The target is an ArpU family transcriptional regulator from Paenibacillaceae.

Target sequence: MSKLDANERWKSKMLLTDHVEQYERKEEEKTTGSKMLTNDEREMIRDLILLPHIDTMVGKSLKEIEHSGNVLKRAYLMAGQAIQRRIMRDTYQLQKELKQRNIKFFADEQDEFISYHKIFCRGYQERFGLTRDVMRTEISLRLTKYTAELGEALRNILNNVIKK

Starting binder sequence: GLSEDNEFIVQLSKLIIQFFMEKSGKEIPKKDILEFLKEASKNPIEESLRLFLEFMKKNKLNYTEEEVDEDMEEALKSV

Co-folded model of the target and the binder:
């Protein structure tokens, strides 16, 4: 391999933009597994960091509903449990996908403002940080997405019944 | 906190409202839905669910509590 790779520090600093590296790989038709994280893979990791927090939040709400005396709690419990099942399904699929891509990550040093994780990706190491504010926003967006998806699935059920 | 718990309940209420709007073919003004969701978010969970039934009745979605549960249960079996 070229000793142009001897400037790995320079090339590593240039890797602040994953697009450049991904574009170069497409042009070369590489067969090695030595690759940096893609943007899609970063999103998968972000999802896997966030989904347990979302599941915990949903679970706490469902316990409160279950202990209420409200007569509508069955409808709410079943809808919330359907959302939990979708969260668990997605968690499992993302774990499986990252395993197939030889990507592992673990919680690392934490502070009051940033949650750090260390990523092992096909021979490389990278540190991934999420601020608490970003996590809060991303959790809310994903919860909204899950409820919208369940709503669409329910609407499709109604359309099938009505069409008949 | 408490308002975070209410956010999920509010989203479930919105989902159930939309389901019964679609099932009945009736439309509820978005303004009225948002006003209900705002009021529900300010109340304990038991009161929020009671307000939901009143909201449904006010908007001529005359479903009993049992009908809401049964229709939602039947639809949710398939998802």
């Amino acid at each position: 391999m070229s000793k142009l790779d001897a400037n790995e520090r320079w090339k590593s600093k240039m890797l602040l933009t994953d697009h450049v590296e991904q574009y170069e790989r497409k042009e070369e038709e590489k067969t090695t597994g030595s690759k940096m994280l893609t943007n899609d893979e970063r999103e998968m990791i972000r999802d896997l960091i966030l989904l347990p927090h979302i599941d915990t939040m949903v679970g706490k709400s469902l316990k409160e509903i279950e202990h209420s005396g409200n007569v509508l709690k069955r409808a709410y419990l079943m809808a919330g449990q359907a959302i939990q099942r979708r969260i668990m399904r997605d968690t499992y699929q993302l774990q499986k996908e990252l395993k197939q891509r030889n990507i592992k990550f673990f919680a690392d040093e934490q502070d009051e403002f940033i949650s750090y994780h260390k990523i092992f990706c096909r021979g490389y190491q990278e540190r991934f940080g999420l601020t608490r504010d970003v996590m809060r926003t991303e959790i809310s967006l994903r919860l909204t997405k899950y409820t919208a998806e369940l709503g669409e699935a329910l609407r499709n059920i109604l359309n099938n019944v009505i069409k008949k | 906190g408490l308002s975070e718990d209410n956010e999920f309940i509010v989203q479930l209420s919105k989902l159930i409202i939309q389901f019964f709007m679609e099932k009945s073919g009736k439309e509820i003004p978005k303004k009225d839905i948002l006003e209900f969701l705002k009021e529900a978010s300010k109340n304990p969970i038991e009161e929020s669910l009671r307000l939901f039934l009143e909201f449904m009745k006010k908007n001529k979605l005359n479903y009993t509590e049992e009908e809401v549960d049964e229709d939602m249960e039947e639809a949710l079996k398939s998802v």

Every structure and outcome below is a computed prediction, with no affinity measured in an experiment.

## Mutant 1

Is it true that L49->M would leave binding to the target unaffected?

Prediction: Yes, essentially unaffected. The template, meaning the best design so far, remains the starting binder. L49, in the binder's third helix, rests against target N70 and Y76. Methionine keeps these contacts and also reaches target I65 and K73, which suggests that a flexible hydrophobic side chain fits here without adding much.

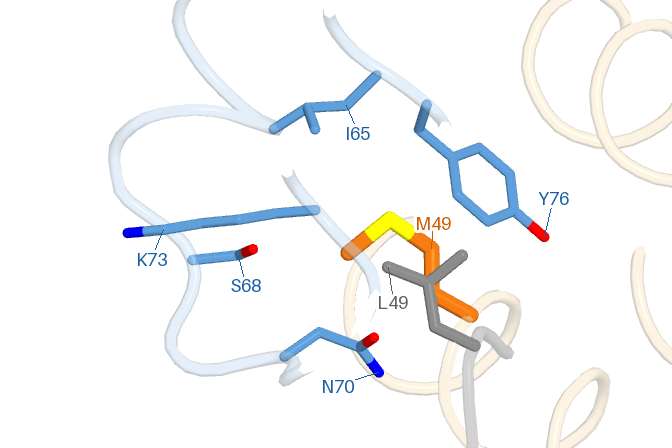
L49->M beside target I65, S68, N70, K73 and Y76, with the old side chain gray, the new one orange and target residues blue. Throughout, dashed lines are the polar contacts of just the one model drawn; the text counts only contacts that most of the models share.

## Mutant 2

Do K23->Y and E46->D together reduce how well the binder holds onto the target?

Prediction: Yes, the hold is reduced, so the template stays. In the first helix, tyrosine touches target L158 just as K23 does. In the third, E46 contacts target S68 and hydrogen-bonds to the backbone of G69, whereas aspartate finds no lasting partner. The shorter acid may lack the reach, though neither substitution is tested alone.

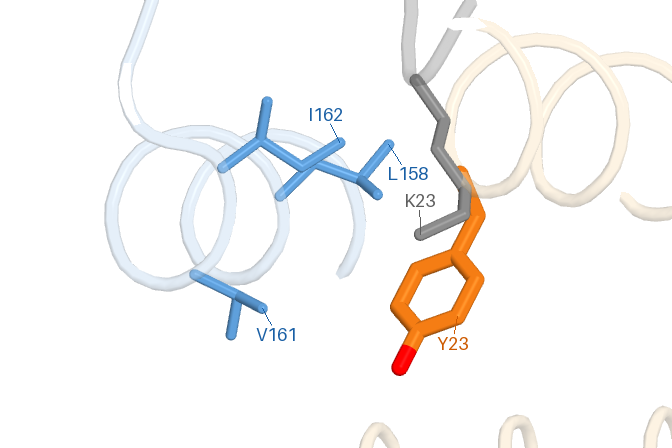
K23->Y near target L158, V161 and I162.

## Mutant 3

Is this binder improved by F8->H, L12->M and L76->I?

Prediction: It appears not; binding worsens, and none is kept. F8, in the first helix, nestles among target V58, S61, G80, I83 and L143, but the more polar histidine retains only L143. Nearby, M12 keeps target Y76 and A79 while losing G80. In the fourth helix, I76 holds target M78 and gains A82 but gives up A79, L150 and L154. Poorer hydrophobic packing at any of these sites could be responsible.

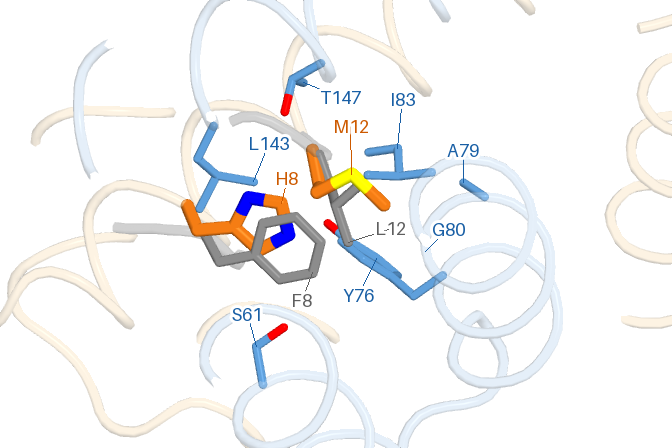
F8->H and L12->M among target S61, Y76, A79, G80, I83, L143 and T147.

## Mutant 4

How would you characterise the impact of L2->A, D69->E and L76->F on the bound state?

Prediction: The bound state is probably destabilised, and the template stands. Binder position 2 has no persistent target contact with either residue. In the fourth helix, E69 forms a salt bridge with target R74 but lacks D69's hydrogen bond to the target A75 backbone. F76 keeps leucine's partners and adds target A82. Meanwhile, binder F8 loses target G80 and I83, and binder F19 loses L154, so the larger ring may unsettle packing elsewhere.

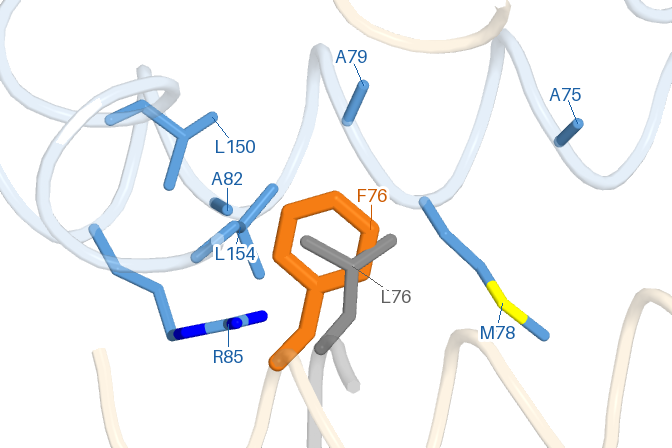
L76->F beside target M78, A79, A82, L150 and L154.

## Mutant 5

True or false: the mutant with L2->F, I45->F and E73->A would outperform the template in binding the target.

Prediction: False, the two would roughly tie, so the template is retained. Binder position 2 still has no stable contact, and F45 in the third helix lies against target E64 and I65, as isoleucine does. A73 in the fourth helix keeps target M78 but cannot form E73's salt bridge with R74. That bridge seems dispensable, unless another substitution masks its loss.

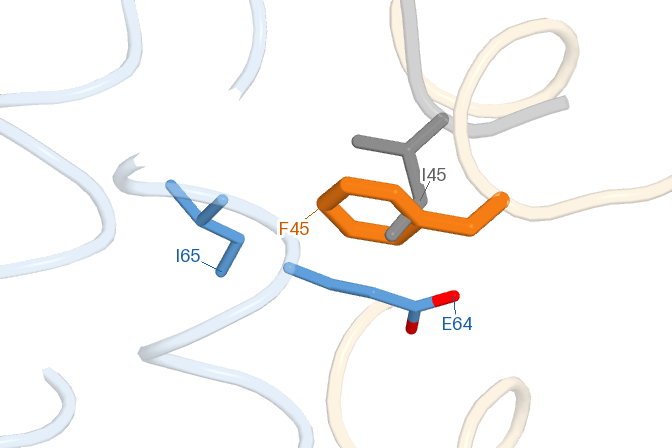
I45->F against target E64 and I65.

## Mutant 6

Is it true that L12->Y and K23->L would leave binding unaffected?

Prediction: No, binding would drop sharply, and both are discarded. In the template, L12 sits against target Y76, A79 and G80, while K23 touches L158. The mutant cannot be placed reliably on the target, so its contacts are unknown. Tyrosine may be too bulky where a helix approaches alanine and glycine so closely, but K23->L could also contribute.

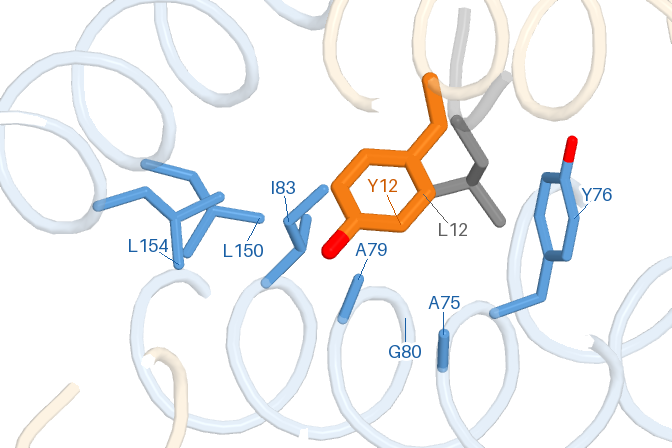
L12->Y with target A75, Y76, A79, G80, I83, L150 and L154.

## Mutant 7

Does F19->L loosen the binder's hold on the target?

Prediction: Yes, the hold is greatly reduced, and the template keeps F19. This first-helix ring spans target L154 and L158, whereas leucine reaches only L158. Binder V79 also loses target A153. Since the substitution comes alone, it suggests that being hydrophobic is not enough here: phenylalanine's size or flat shape seems to matter too.

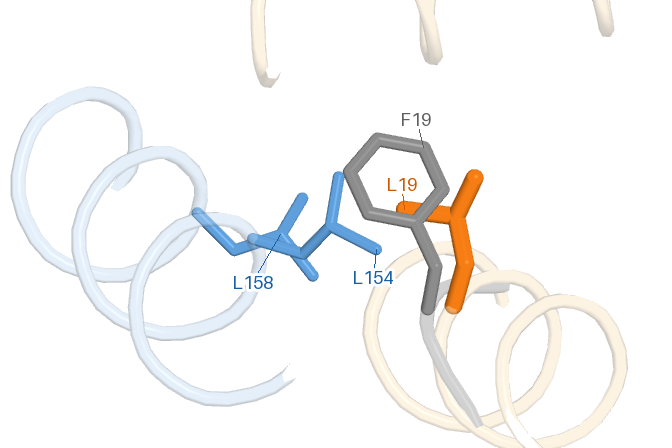
F19->L beside target L154 and L158.

## Mutant 8

Is this binder improved by E73->D?

Prediction: It appears not; binding worsens, so E73 stays. Aspartate keeps target M78 but misses the salt bridge with R74. That alone is an unconvincing explanation, because alanine also loses the bridge in mutant 5, which ties. Aspartate is less suited to helices than either residue and might disturb the fourth helix. Farther off, binder F8 and L12 lose some of their packing.

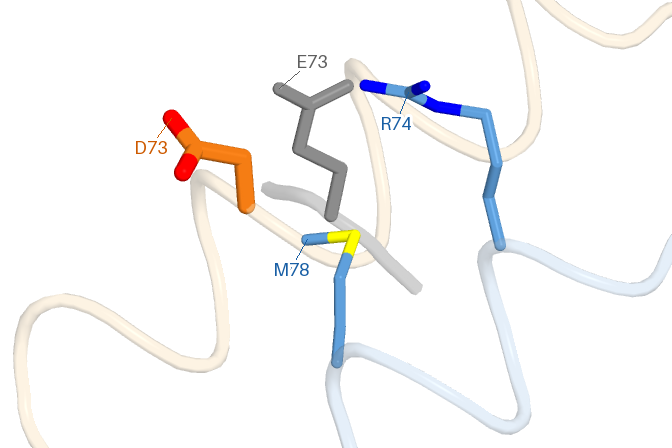
E73->D near target R74 and M78.

## Mutant 9

How would you describe the effect of Q18->E on the bound state?

Prediction: The bound state is stabilised, and this mutant becomes the template. Q18, in the first helix, has no lasting contact with the target. Glutamate is almost the same size but negatively charged, and it forms a salt bridge with target R155. With no other substitution present, that charge pairing is the likely source of the gain.

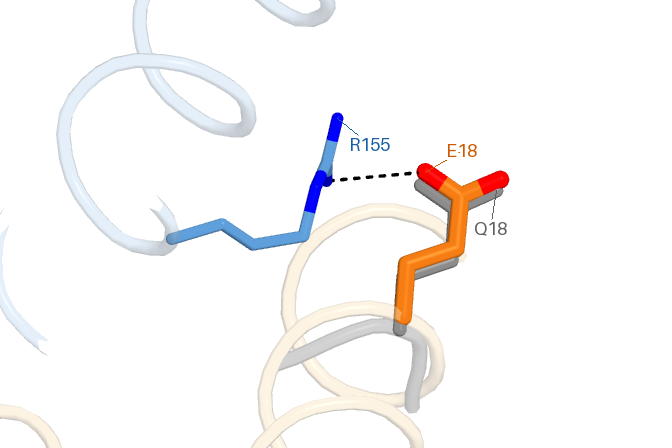
Q18->E beside target R155.

## Mutant 10

True or false: the mutant with E46->S and F52->Y would bind the target better than the template.

Prediction: False, it would underperform, and neither is adopted. In this template, E46 makes a backbone hydrogen bond with target N70, while serine has no steady contact. Also in the third helix, F52 leans on target L72, but tyrosine merely grazes Y76. Either loss could matter. As in mutant 2, shortening binder residue 46 accompanies weaker predicted binding.

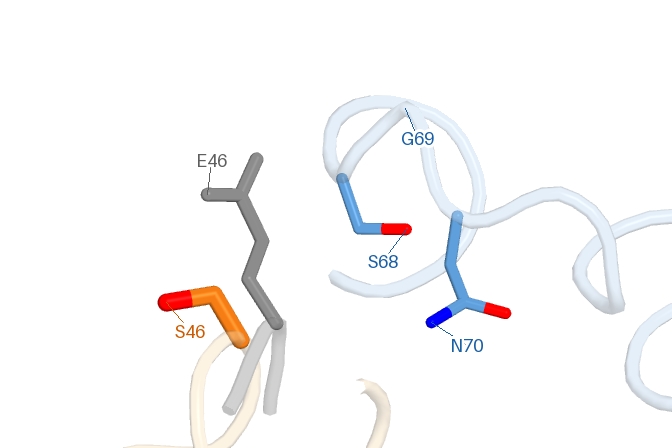
E46->S near target S68, G69 and N70.

## Mutant 11

Is it true that D71->L and A75->P would leave binding unaffected?

Prediction: No, binding would rise, and both enter the template. The substitutions lie in the binder's fourth helix. Position 71 has no steady target contact before or after, and P75 only brushes target L154 and I157, where alanine brushes L154. These contacts do not explain the gain. Proline might bend the helix and alter how the binder sits, but its effect cannot be separated from that of D71->L.

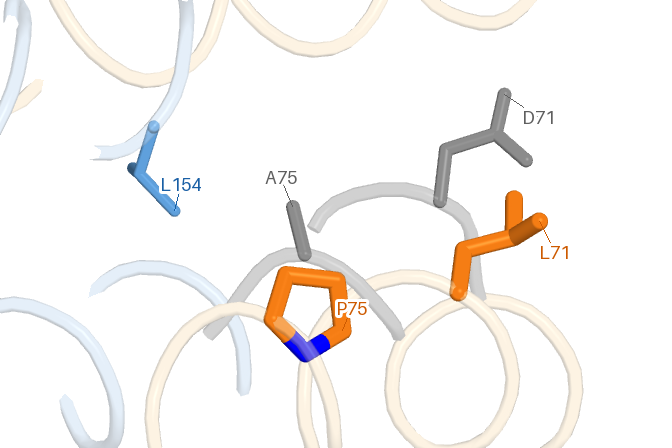
A75->P and D71->L, shown with target L154.

## Mutant 12

Do F52->N, M56->Y and E73->L weaken the binder's grip on the target?

Prediction: Yes, the grip is far weaker, so the template is unchanged. F52 now contacts target L72 and Y76, and asparagine exchanges this packing for a hydrogen bond to Y76. Along the same helix, Y56 keeps methionine's contact with target L72 and also hydrogen-bonds to Y76. L73 settles against target M78, which glutamate only skims. These contacts do not reveal the cause, though binder I9 loses target Y76, hinting at a rearrangement around that ring.

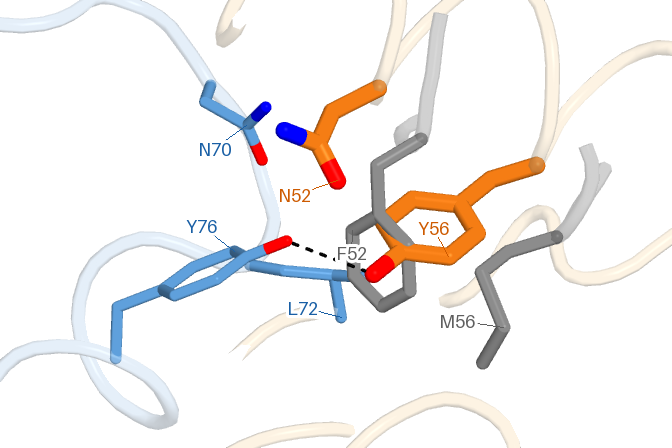
F52->N and M56->Y near target N70, L72 and Y76.

## Mutant 13

Is this binder improved by F8->W and V79->M?

Prediction: It appears not; binding worsens greatly, and both are dropped. W8 gains a hydrogen bond to target S61 but loses I83. At the binder's tip, V79 contacts target L150, A153, L154 and I157, with a backbone hydrogen bond to R86. Methionine keeps only L150 and picks up A82. Either larger side chain may be a poor fit for its hydrophobic site.

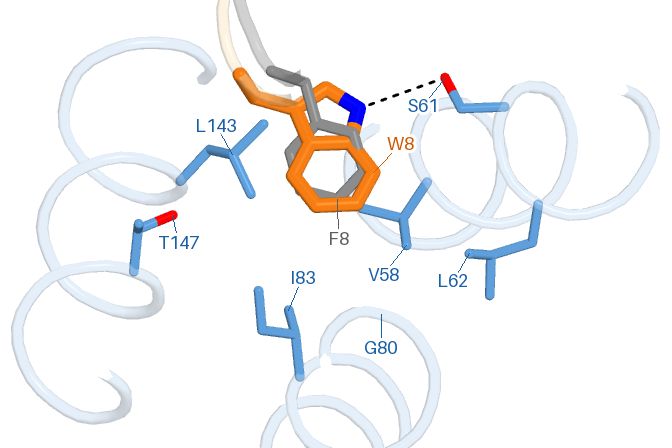
F8->W among target V58, S61, L62, G80, I83, L143 and T147.

## Mutant 14

How would you characterise the impact of F8->L, L49->Y and V68->L on the bound state?

Prediction: The bound state is essentially unaltered, and the template remains. L8 keeps target V58 and S61, trading I83 and L143 for L62. Y49 keeps target N70 and Y76 and gains V71, but loses I65 and a backbone hydrogen bond. In the fourth helix, L68 lacks valine's contacts with target R74 and A75. Unless opposing effects cancel, position 8 accepts leucine, perhaps because it is nonpolar, unlike histidine, and smaller than tryptophan.

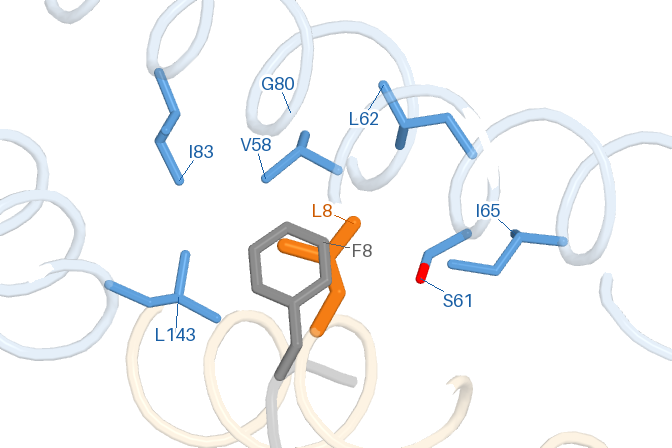
F8->L among target V58, S61, L62, I65, I83 and L143.

## Mutant 15

True or false: L49->M, made in the current template, would give better binding.

Prediction: False, the two would be about level, so L49 stays. Methionine preserves leucine's contacts with target I65, N70 and Y76, including the backbone hydrogen bond, and extends to S68 and K73. As in mutant 1, touching more of the target brings no clear predicted benefit.

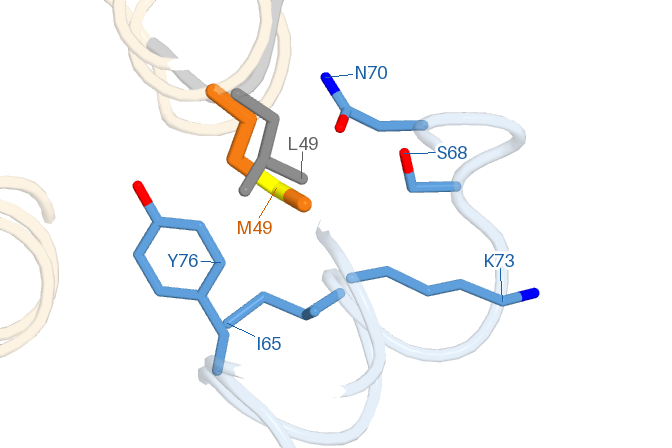
L49->M beside target I65, S68, N70, K73 and Y76.

## Mutant 16

Is it true that E22->I, F52->N and S78->R would leave binding unaffected?

Prediction: No, binding would rise, and all are carried into the template. In the first helix, I22 keeps glutamate's contact with target L158 and adds R155, plausibly extending the hydrophobic patch beside binder F19. N52 hydrogen-bonds to target Y76 and this time retains L72. Near the binder's end, R78 lies against target I157, which serine scarcely reaches. No single substitution can take the credit, but F52->N alone now seems unlikely to explain mutant 12.

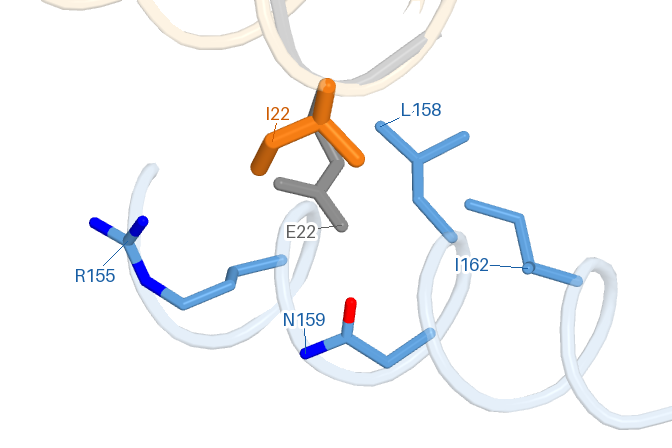
E22->I near target R155, L158, N159 and I162.

## Mutant 17

Do D5->V and M72->Q reduce how well the binder holds onto the target?

Prediction: Yes, the hold is much reduced, and neither is kept. D5, in the first helix, lies near the like-charged target E64. Valine removes that pairing and touches S61. In the fourth helix, M72 rests on target A75, whereas polar glutamine contacts M78 instead. Binder L15 and F19 both lose target L154. Disrupted hydrophobic packing may outweigh any relief of repulsion, though either substitution could be the cause.

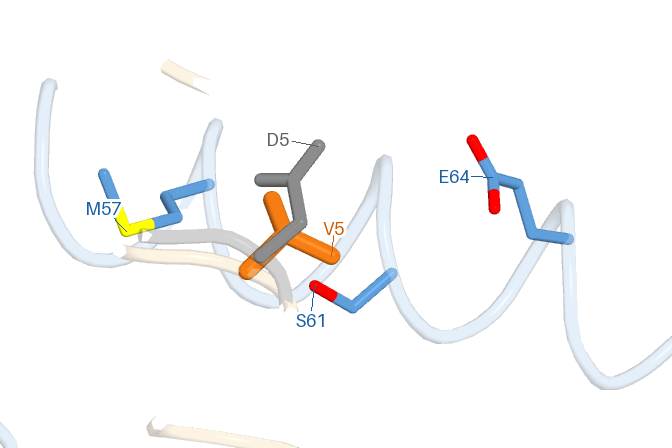
D5->V near target M57, S61 and E64.

## What the target wants

The best design overall is mutant 16, which carries Q18->E, E22->I, F52->N, D71->L, A75->P and S78->R and is predicted to bind far better than the starting binder.

Final binder sequence: GLSEDNEFIVQLSKLIIEFFMIKSGKEIPKKDILEFLKEASKNPIEESLRLNLEFMKKNKLNYTEEEVDELMEEPLKRV

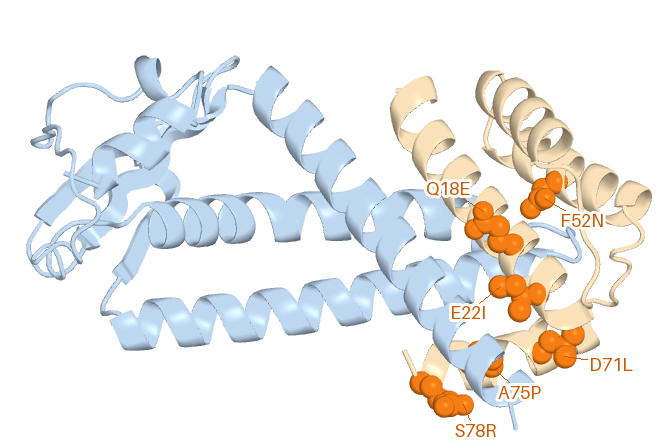
The whole final complex, with the target pale blue, the binder pale orange and side chains that differ from the start shown as orange spheres.

The predictions favor a largely hydrophobic face on the binder's first helix: phenylalanine or perhaps leucine at position 8 against target V58 and S61, L12 against Y76, L15 against L150 and L154, and F19 across L154 and L158. Glutamate at binder position 18, paired with target R155, is the only gain traced to a single substitution.

In the third helix, the predictions favor keeping the long E46 near target S68, with leucine or methionine at 49 against Y76. Toward the binder's end, they favor M72 against target A75, and L76 and V79 against L150 and L154. Binder L71 and P75 are supported only as a pair, and I22, N52 and R78 only as a group.

The clearest changes to avoid are F19->L and E73->D, each predicted to weaken binding on its own. Combined substitutions also caution against histidine or tryptophan at binder position 8, replacing L12 or L76, shortening E46, enlarging V79 and making position 72 polar.